# Tuning a nanobody against a DUF1249 protein

The starting design is a nanobody that sits against a largely helical face of a DUF1249 domain-containing protein from Pseudomonadota. All structures and binding outcomes here are computational predictions, computed rather than measured in experiments.

Target sequence: MSRLSVLPVTALPNRLGQLMDRYADNYWRLVRLFPLLDLVPGGYRSLASDGIELQLEVIERHSYTLELRLTYGLIDPASGRRDPSAMVRIYTDARLAEVTHCEVSQRWEDMLGLRSVARELVDARMRMNSFLGRWLEYLEERGHSRFTLRSAIALEAGSAGADSAA

Starting nanobody: EVQLLESGGGLVQPGGSLRLSCAASGRTSDILAMAWFRQAPGKERELVSEIMDDGNTEYADSVKGRFTISRDNSKNTLYLQMNSLKPEDTAVYYCNANAFSPFGVEDYWGQGTLVTVSS

In silico complex, binder last:
């Protein structure tokens, strides 16, 4: 009668619900940190007391979605890449923000190698979105805010923004 | 930085139980996941179990149903309850924390604790 308690339970729908909770938390963190709903497409930079410049790019904005890229302005001398870097899709009607792509250390892949395909996908997204959440808290702790965010003229130069002069 | 200290290893007979503990200190708010790895003599280190910051857990197939990972966030302590131990569970068990840093994520490791299962 008690043997049902020993079976491991893989609850994929429960895991998806937990992922959606993480998306909701990250939406809140982003809206609290920056005035995302008011930003137009283009590049932005934020420099706070830590001296590490955050780059925020609003890639696309539609009626119910917003696509962002977050990265630091420092380039890792060993790799030549800006690390961390995250692509974030925001669903403004649902109040969710999900990481669609994230470049962090390769150790994530090394730790995930023993899981089923569906579970691996959810677990990988959970890790990316947990990283974003802590990163956004770190940015707030270091003094990033709507008051440190500025338009990045260099990112707007040479763009198809000739139409934006209208 | 995060520091990790394991305890609870020892000698146990097959079928016995042990509970491992790993106390985390330092910048524990940066921890995104904690895990137990093990390394038997002459073998590669392998993931045993992992718990994420949201409480979700994962187990290697070889330990499912016998081992239980848990975390006490108020004490910043990771546990591994090991039941129905077998000689093939003999290994040095390592606590691991995967933690946020401004330039990505970093792994932190404890010194390890030896578990010996012998008949």

Numbering runs sequentially along each chain, without an antibody scheme. The nanobody's CDR1 lies against target S130, F131 and R134, while its acidic CDR2 faces target arginines R22, R115, R119 and R127. CDR3 reaches from target R107 to Y138, and framework residue F37 rests on target M111.

Each step makes one or more substitutions in the baseline, the best design so far. Substitutions always refer to the nanobody.

## 1. L32I/F100L

Problem: L32 in CDR1 touches target S130 and F131, and F100 in CDR3 nestles among target F131, R134, W135 and Y138. What happens with isoleucine and leucine in their places?

Solution: The variant ranks far worse, and the calculation cannot place it reliably. Losing a ring in such aromatic surroundings may be costly, but the two substitutions cannot be separated here.

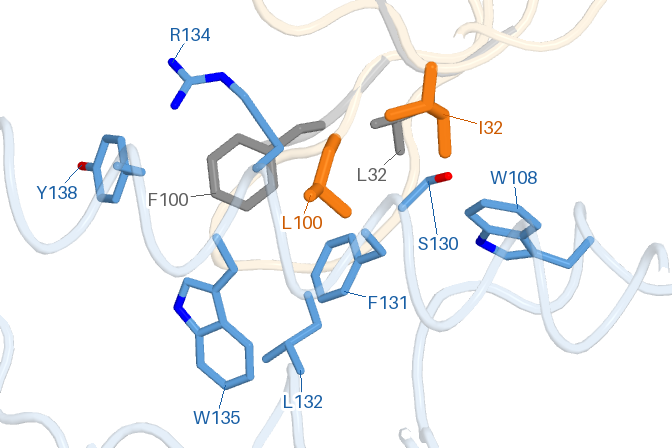
L32I/F100L near target F131, R134, W135 and Y138, with old side chains gray, new ones orange and target residues blue. Dashes in these pictures mark polar contacts in a single prediction; the text follows the consensus of the predictions, so the two can differ.

## 2. F100M

Problem: Can flexible methionine alone stand in for F100 against target F131, R134, W135 and Y138?

Solution: Predicted binding is much weaker, with no dependable binding mode. Methionine is hydrophobic, but probably lacks the broad, flat face that phenylalanine offers the target's rings and arginine.

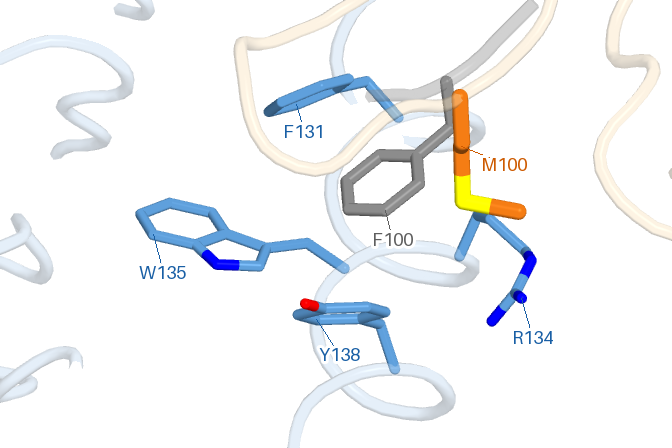
F100M beside target F131, R134, W135 and Y138.

## 3. N98V/F103E

Problem: In CDR3, N98 grazes target W108, and F103 brushes target I52, L74, D83 and P84. How do valine and glutamate fare there?

Solution: The calculation strongly disfavors the pair and leaves its placement uncertain. Glutamate could be unwelcome near target D83, though such light contacts do little to explain the result.

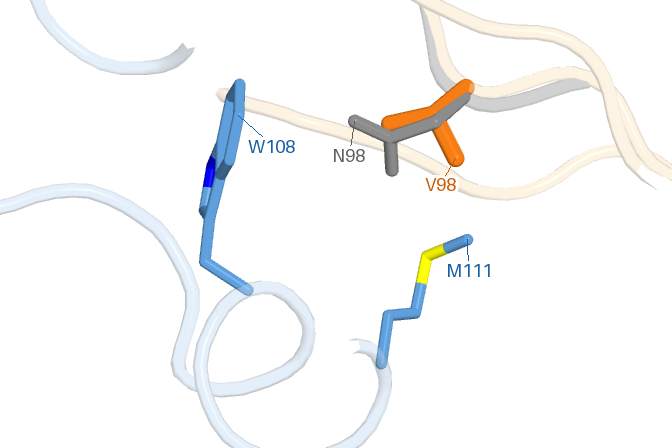
N98V with target W108 and M111.

## 4. M52Y/G104V

Problem: M52 in CDR2 lies against target M126 and R127, while G104 in CDR3 just reaches target P84 and F131. What does added bulk do at both sites?

Solution: This design ranks far worse, and no convincing complex emerges. Tyrosine may crowd the target helix, or valine may forbid a backbone shape that glycine allows.

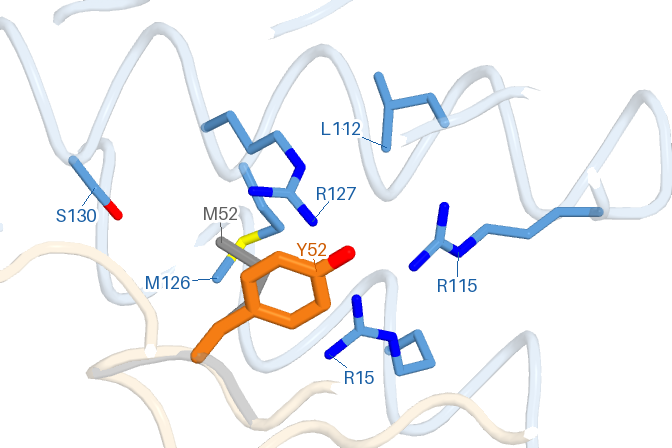
M52Y near target M126, R127 and S130.

## 5. E50Y

Problem: E50 in CDR2 forms salt bridges with target R115 and R127. Is tyrosine a good exchange?

Solution: Predicted binding is far weaker, and the nanobody's position becomes uncertain. A ring can stack on arginine, but this site likely needs the negative charge, the smaller size, or both.

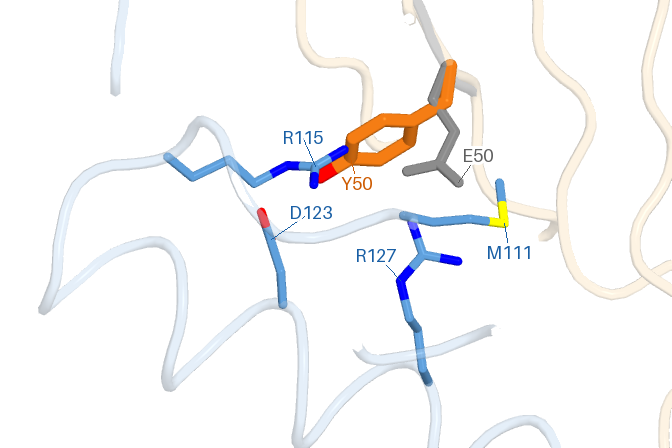
E50Y among target M111, R115, D123 and R127.

## 6. D53S

Problem: D53 in CDR2 pairs with target R22 through a salt bridge. What if it becomes a small, neutral serine?

Solution: The calculation heavily disfavors the substitution and offers no trustworthy docking. Serine can hydrogen bond but cannot balance arginine's charge, which suggests that the acid matters.

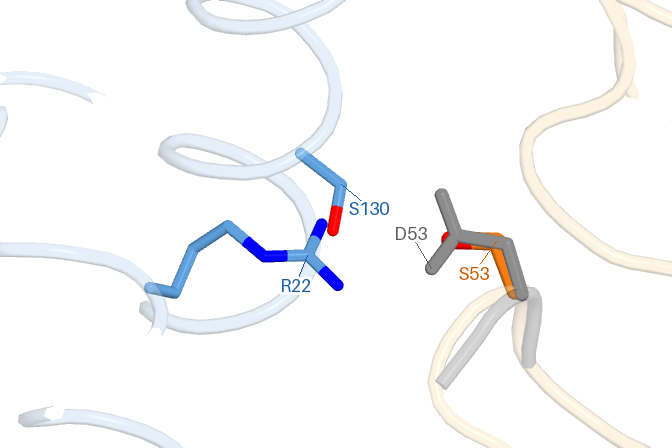
D53S next to target R22 and S130.

## 7. L32I/F103D

Problem: L32 contacts target S130 and F131, and F103 skims target I52, L74, D83 and P84. How does isoleucine in CDR1 combine with aspartate in CDR3?

Solution: The combination ranks far worse and yields no reliable arrangement. Isoleucine's branching near the backbone may fit poorly, or the acid may repel target D83. Neither is tested alone.

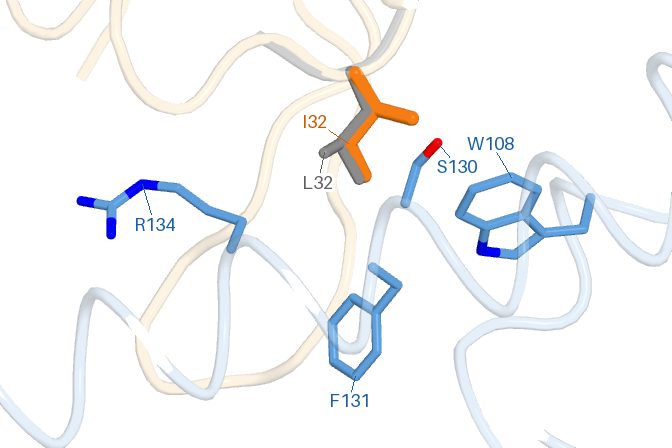
L32I with target W108, S130, F131 and R134.

## 8. M52E/P102G

Problem: M52 leans on target M126 and R127, and P102 in CDR3 leans on target Y138. What do glutamate and glycine bring?

Solution: Predicted binding is much weaker, and the model settles on no clear orientation. Glutamate might have paired with target R127, but both substitutions give up nonpolar surface, and glycine probably loosens the loop.

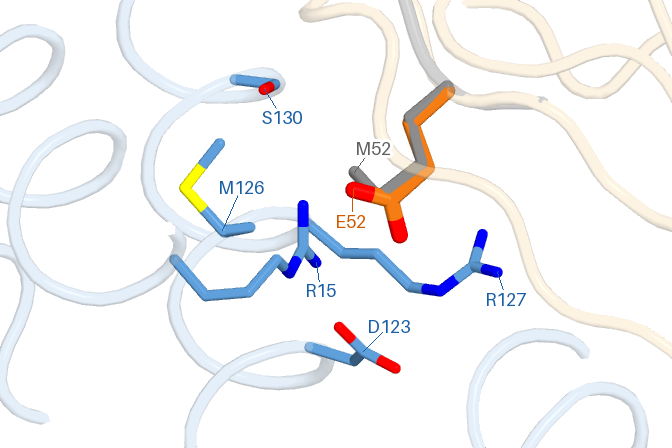
M52E near target D123, M126 and R127.

## 9. D30E/F100V

Problem: D30 in CDR1 only grazes target R134, whereas F100 meets target F131, R134, W135 and Y138. What follows from lengthening the acid and replacing the ring with valine?

Solution: The pair is strongly disfavored by the calculation, and its docking is unresolved. Valine is probably too short to span phenylalanine's site, although D30E may contribute.

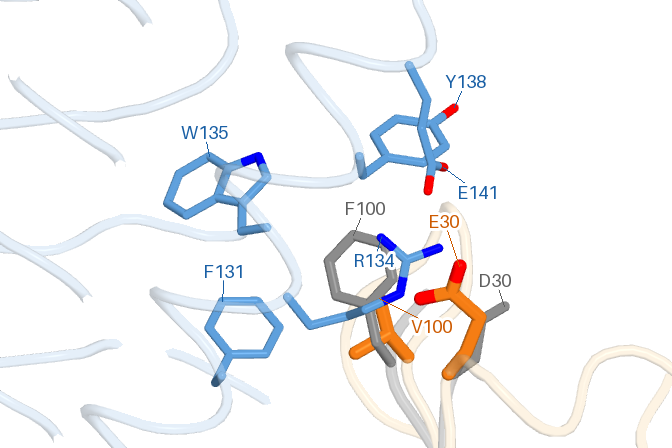
D30E/F100V alongside target F131, R134, W135, Y138 and E141.

## 10. F100H

Problem: Histidine keeps an aromatic ring at position 100. Can it fill F100's role against target F131, R134, W135 and Y138?

Solution: F100H ranks far worse, without a credible placement. Together with the leucine, methionine and valine variants, this suggests that the site wants a ring that is both large and nonpolar.

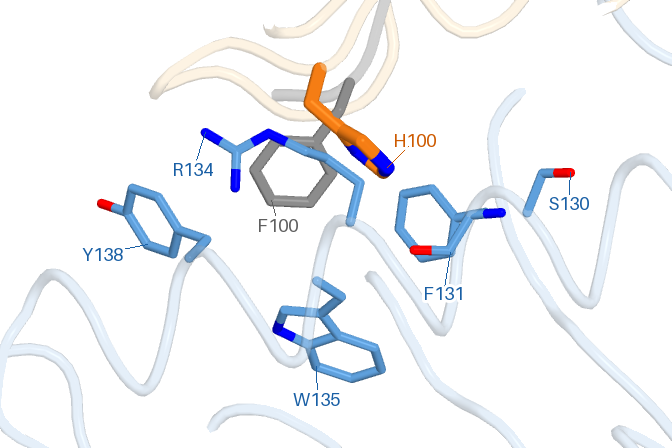
F100H facing target F131, R134, W135 and Y138.

## 11. P102S

Problem: P102 rests against target Y138. How does serine behave at this point in CDR3?

Solution: The calculation disfavors it by a wide margin and finds no firm binding mode. Proline restrains the backbone and sits well on aromatic rings, and serine likely sacrifices both advantages.

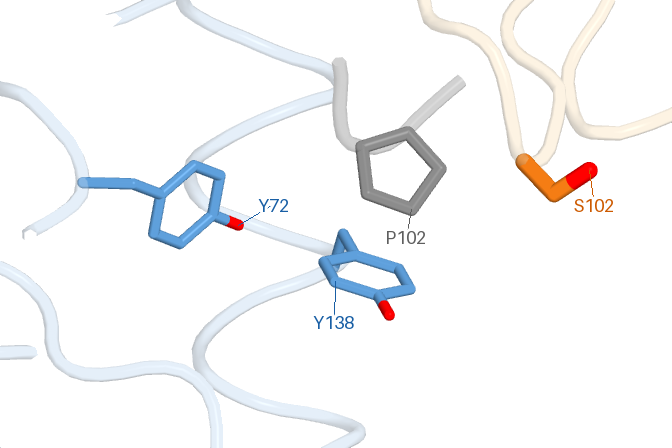
P102S with target Y72 and Y138.

## 12. M52R

Problem: M52 touches target M126 and R127. What does an equally flexible but positively charged arginine do?

Solution: Predicted binding is far weaker, and the modelled complex is unreliable. Repulsion from target R127 is plausible. Since the tyrosine and glutamate variants also rank poorly, the broader preference may be for a slim, nonpolar chain.

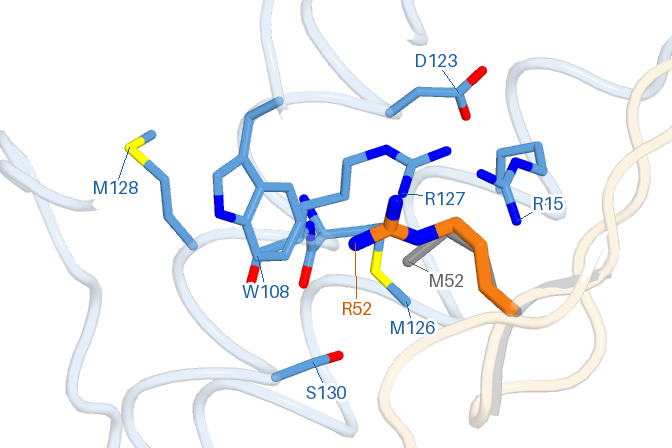
M52R among target R15, D123, M126 and R127.

## 13. L32F

Problem: L32 sits against target S130 and F131. What changes when it becomes an aromatic phenylalanine?

Solution: The design ranks far better, and L32F enters the baseline. The nanobody shifts, with F32 contacting target W108, F131 and R134. Its M52 now meets target S130 and F131, and its D54 gains a backbone hydrogen bond with target R22.

The ring probably bridges the target's aromatic residues more fully than leucine can. Some of the benefit may also come from the reseating of CDR2.

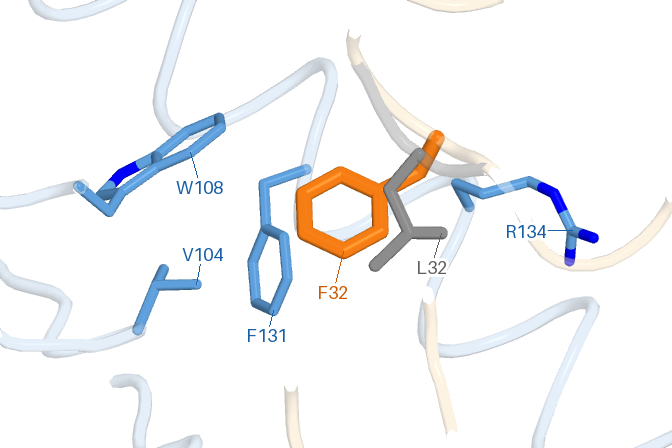
L32F with target V104, W108, F131 and R134.

## 14. E58Y/F103P

Problem: In the shifted baseline, E58 in CDR2 only brushes target D123 and R127, and F103 grazes target I52. How do tyrosine and proline compare?

Solution: The calculation favors the pair, and both are carried forward. Y58 lies on target L112 and P103 on target L74, while the neighboring P102 gains target I52 and Y72. Nanobody D30 is no longer close to the like-charged target E141. On the other hand, D54 loses its backbone hydrogen bond with target R22, and framework K64 approaches the positive target R119.

Trading marginal contacts for hydrophobic packing likely outweighs those costs, and a second proline may stiffen CDR3. Neither substitution can be credited alone.

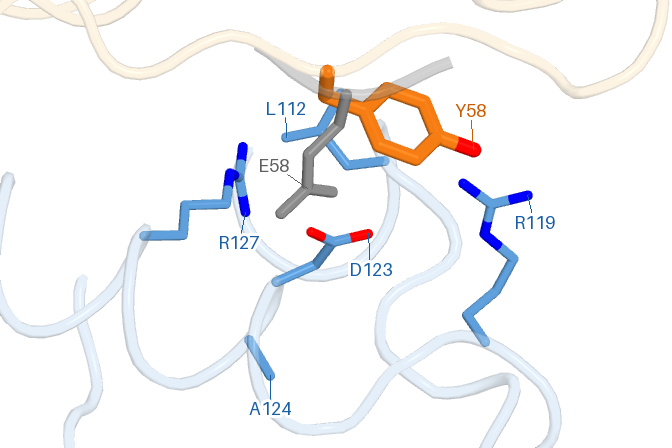
E58Y near target L112, R119, D123 and R127.

## 15. N56D/D107Q

Problem: N56 in CDR2 hydrogen bonds with target R15 and touches target M126. D107 in CDR3 forms a salt bridge with target R107. What is the effect of adding a charge at one site and removing it at the other?

Solution: Predicted binding is stronger, so both substitutions join the baseline. D56 forms a salt bridge with target R15 and still touches target M126. Q107 gives up the old salt bridge and only skims target R107, W108 and M111.

Aspartate keeps asparagine's shape while adding a complementary charge, which could explain the gain. The separate effect of D107Q remains unknown.

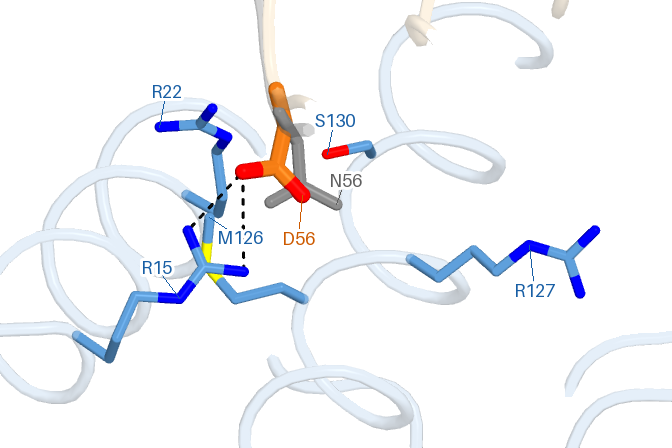
N56D beside target R15, R22 and M126.

## 16. D30N/F32L

Problem: D30 now lies against target Y138, and F32 contacts target V104, W108, F131 and R134. How does the design respond to a neutral asparagine and the original leucine?

Solution: It ranks far worse, with no secure placement, and the baseline stands. Losing the ring is a likely cause, given step 13, but D30N may also play a part.

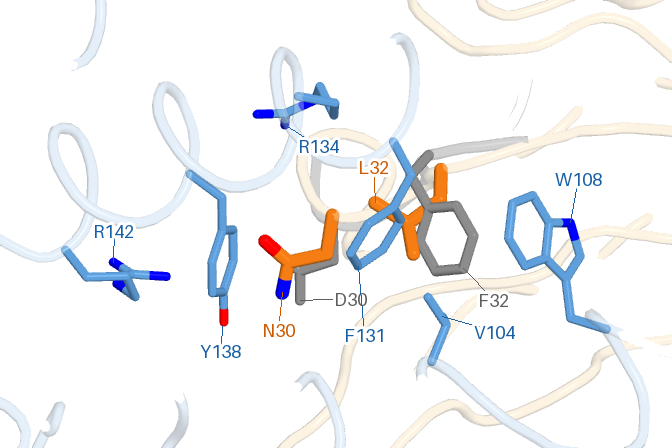
D30N/F32L with target V104, W108, F131, R134 and Y138.

## 17. F32W/P102E

Problem: F32 touches target V104, W108, F131 and R134, while P102 touches target I52, Y72 and Y138. What do a larger ring and an acid do?

Solution: The calculation strongly disfavors the pair, and it is not kept. The nanobody shifts, and W32 retains target V104, F131 and R134 but loses W108. E102 keeps target I52 and forms a salt bridge with target R142, yet leaves target Y72 and Y138 and comes near the acidic target D50.

Packing also disappears between nanobody L47, M52 and D54 and target L112, F131 and S130, respectively. Tryptophan may be too large, or the loss of proline may unseat CDR3.

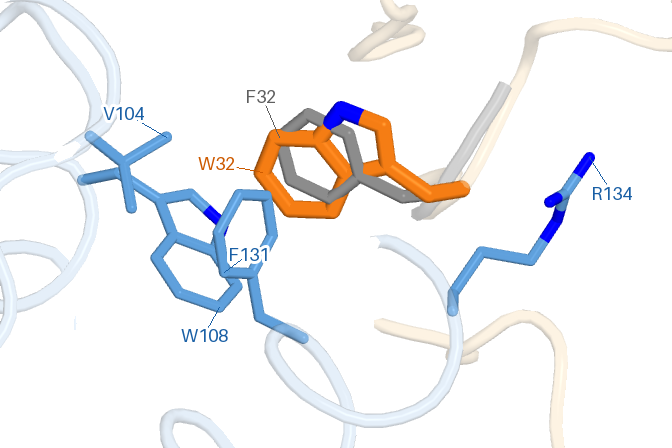
F32W against target V104, W108, F131 and R134.

## What this target wants from a binder

The best design is the one from step 15, carrying L32F/N56D/E58Y/F103P/D107Q. It ranks far better than the start, and its interface is predicted with confidence.

Final nanobody: EVQLLESGGGLVQPGGSLRLSCAASGRTSDIFAMAWFRQAPGKERELVSEIMDDGDTYYADSVKGRFTISRDNSKNTLYLQMNSLKPEDTAVYYCNANAFSPPGVEQYWGQGTLVTVSS

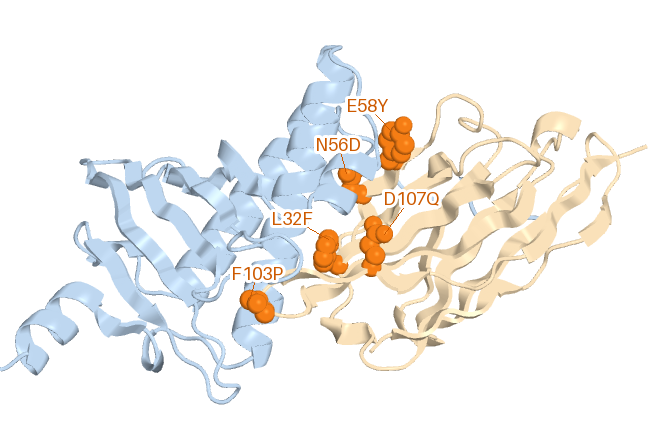
The whole final complex, with the target pale blue, the nanobody pale orange and side chains that differ from the start as orange spheres.

The predictions favor a hydrophobic center built on phenylalanines at nanobody positions 32 and 100. Both meet target F131 and R134, with F32 extending to target W108 and F100 to target W135 and Y138. A slim, nonpolar M52 completes this center against target W108, S130 and F131.

Around it, they favor CDR2 acids facing arginines: E50 with target R127, D53 with target R134, D54 with target R22 and D56 with target R15. Single substitutions support the acids at 50 and 53, while D56 is favored as part of a pair.

At the edges, the preferred design has proline at 102 against target I52, Y72 and Y138. P103 against target L74, I75 and D76 and Y58 against target L112 are favored together.

The calculations argue against replacing F100 with an aliphatic or polar residue, neutralizing E50 or D53, putting arginine at 52, or giving up P102. Isoleucine or tryptophan at 32 and acids at 102 or 103 also call for caution, although each appears only alongside another substitution.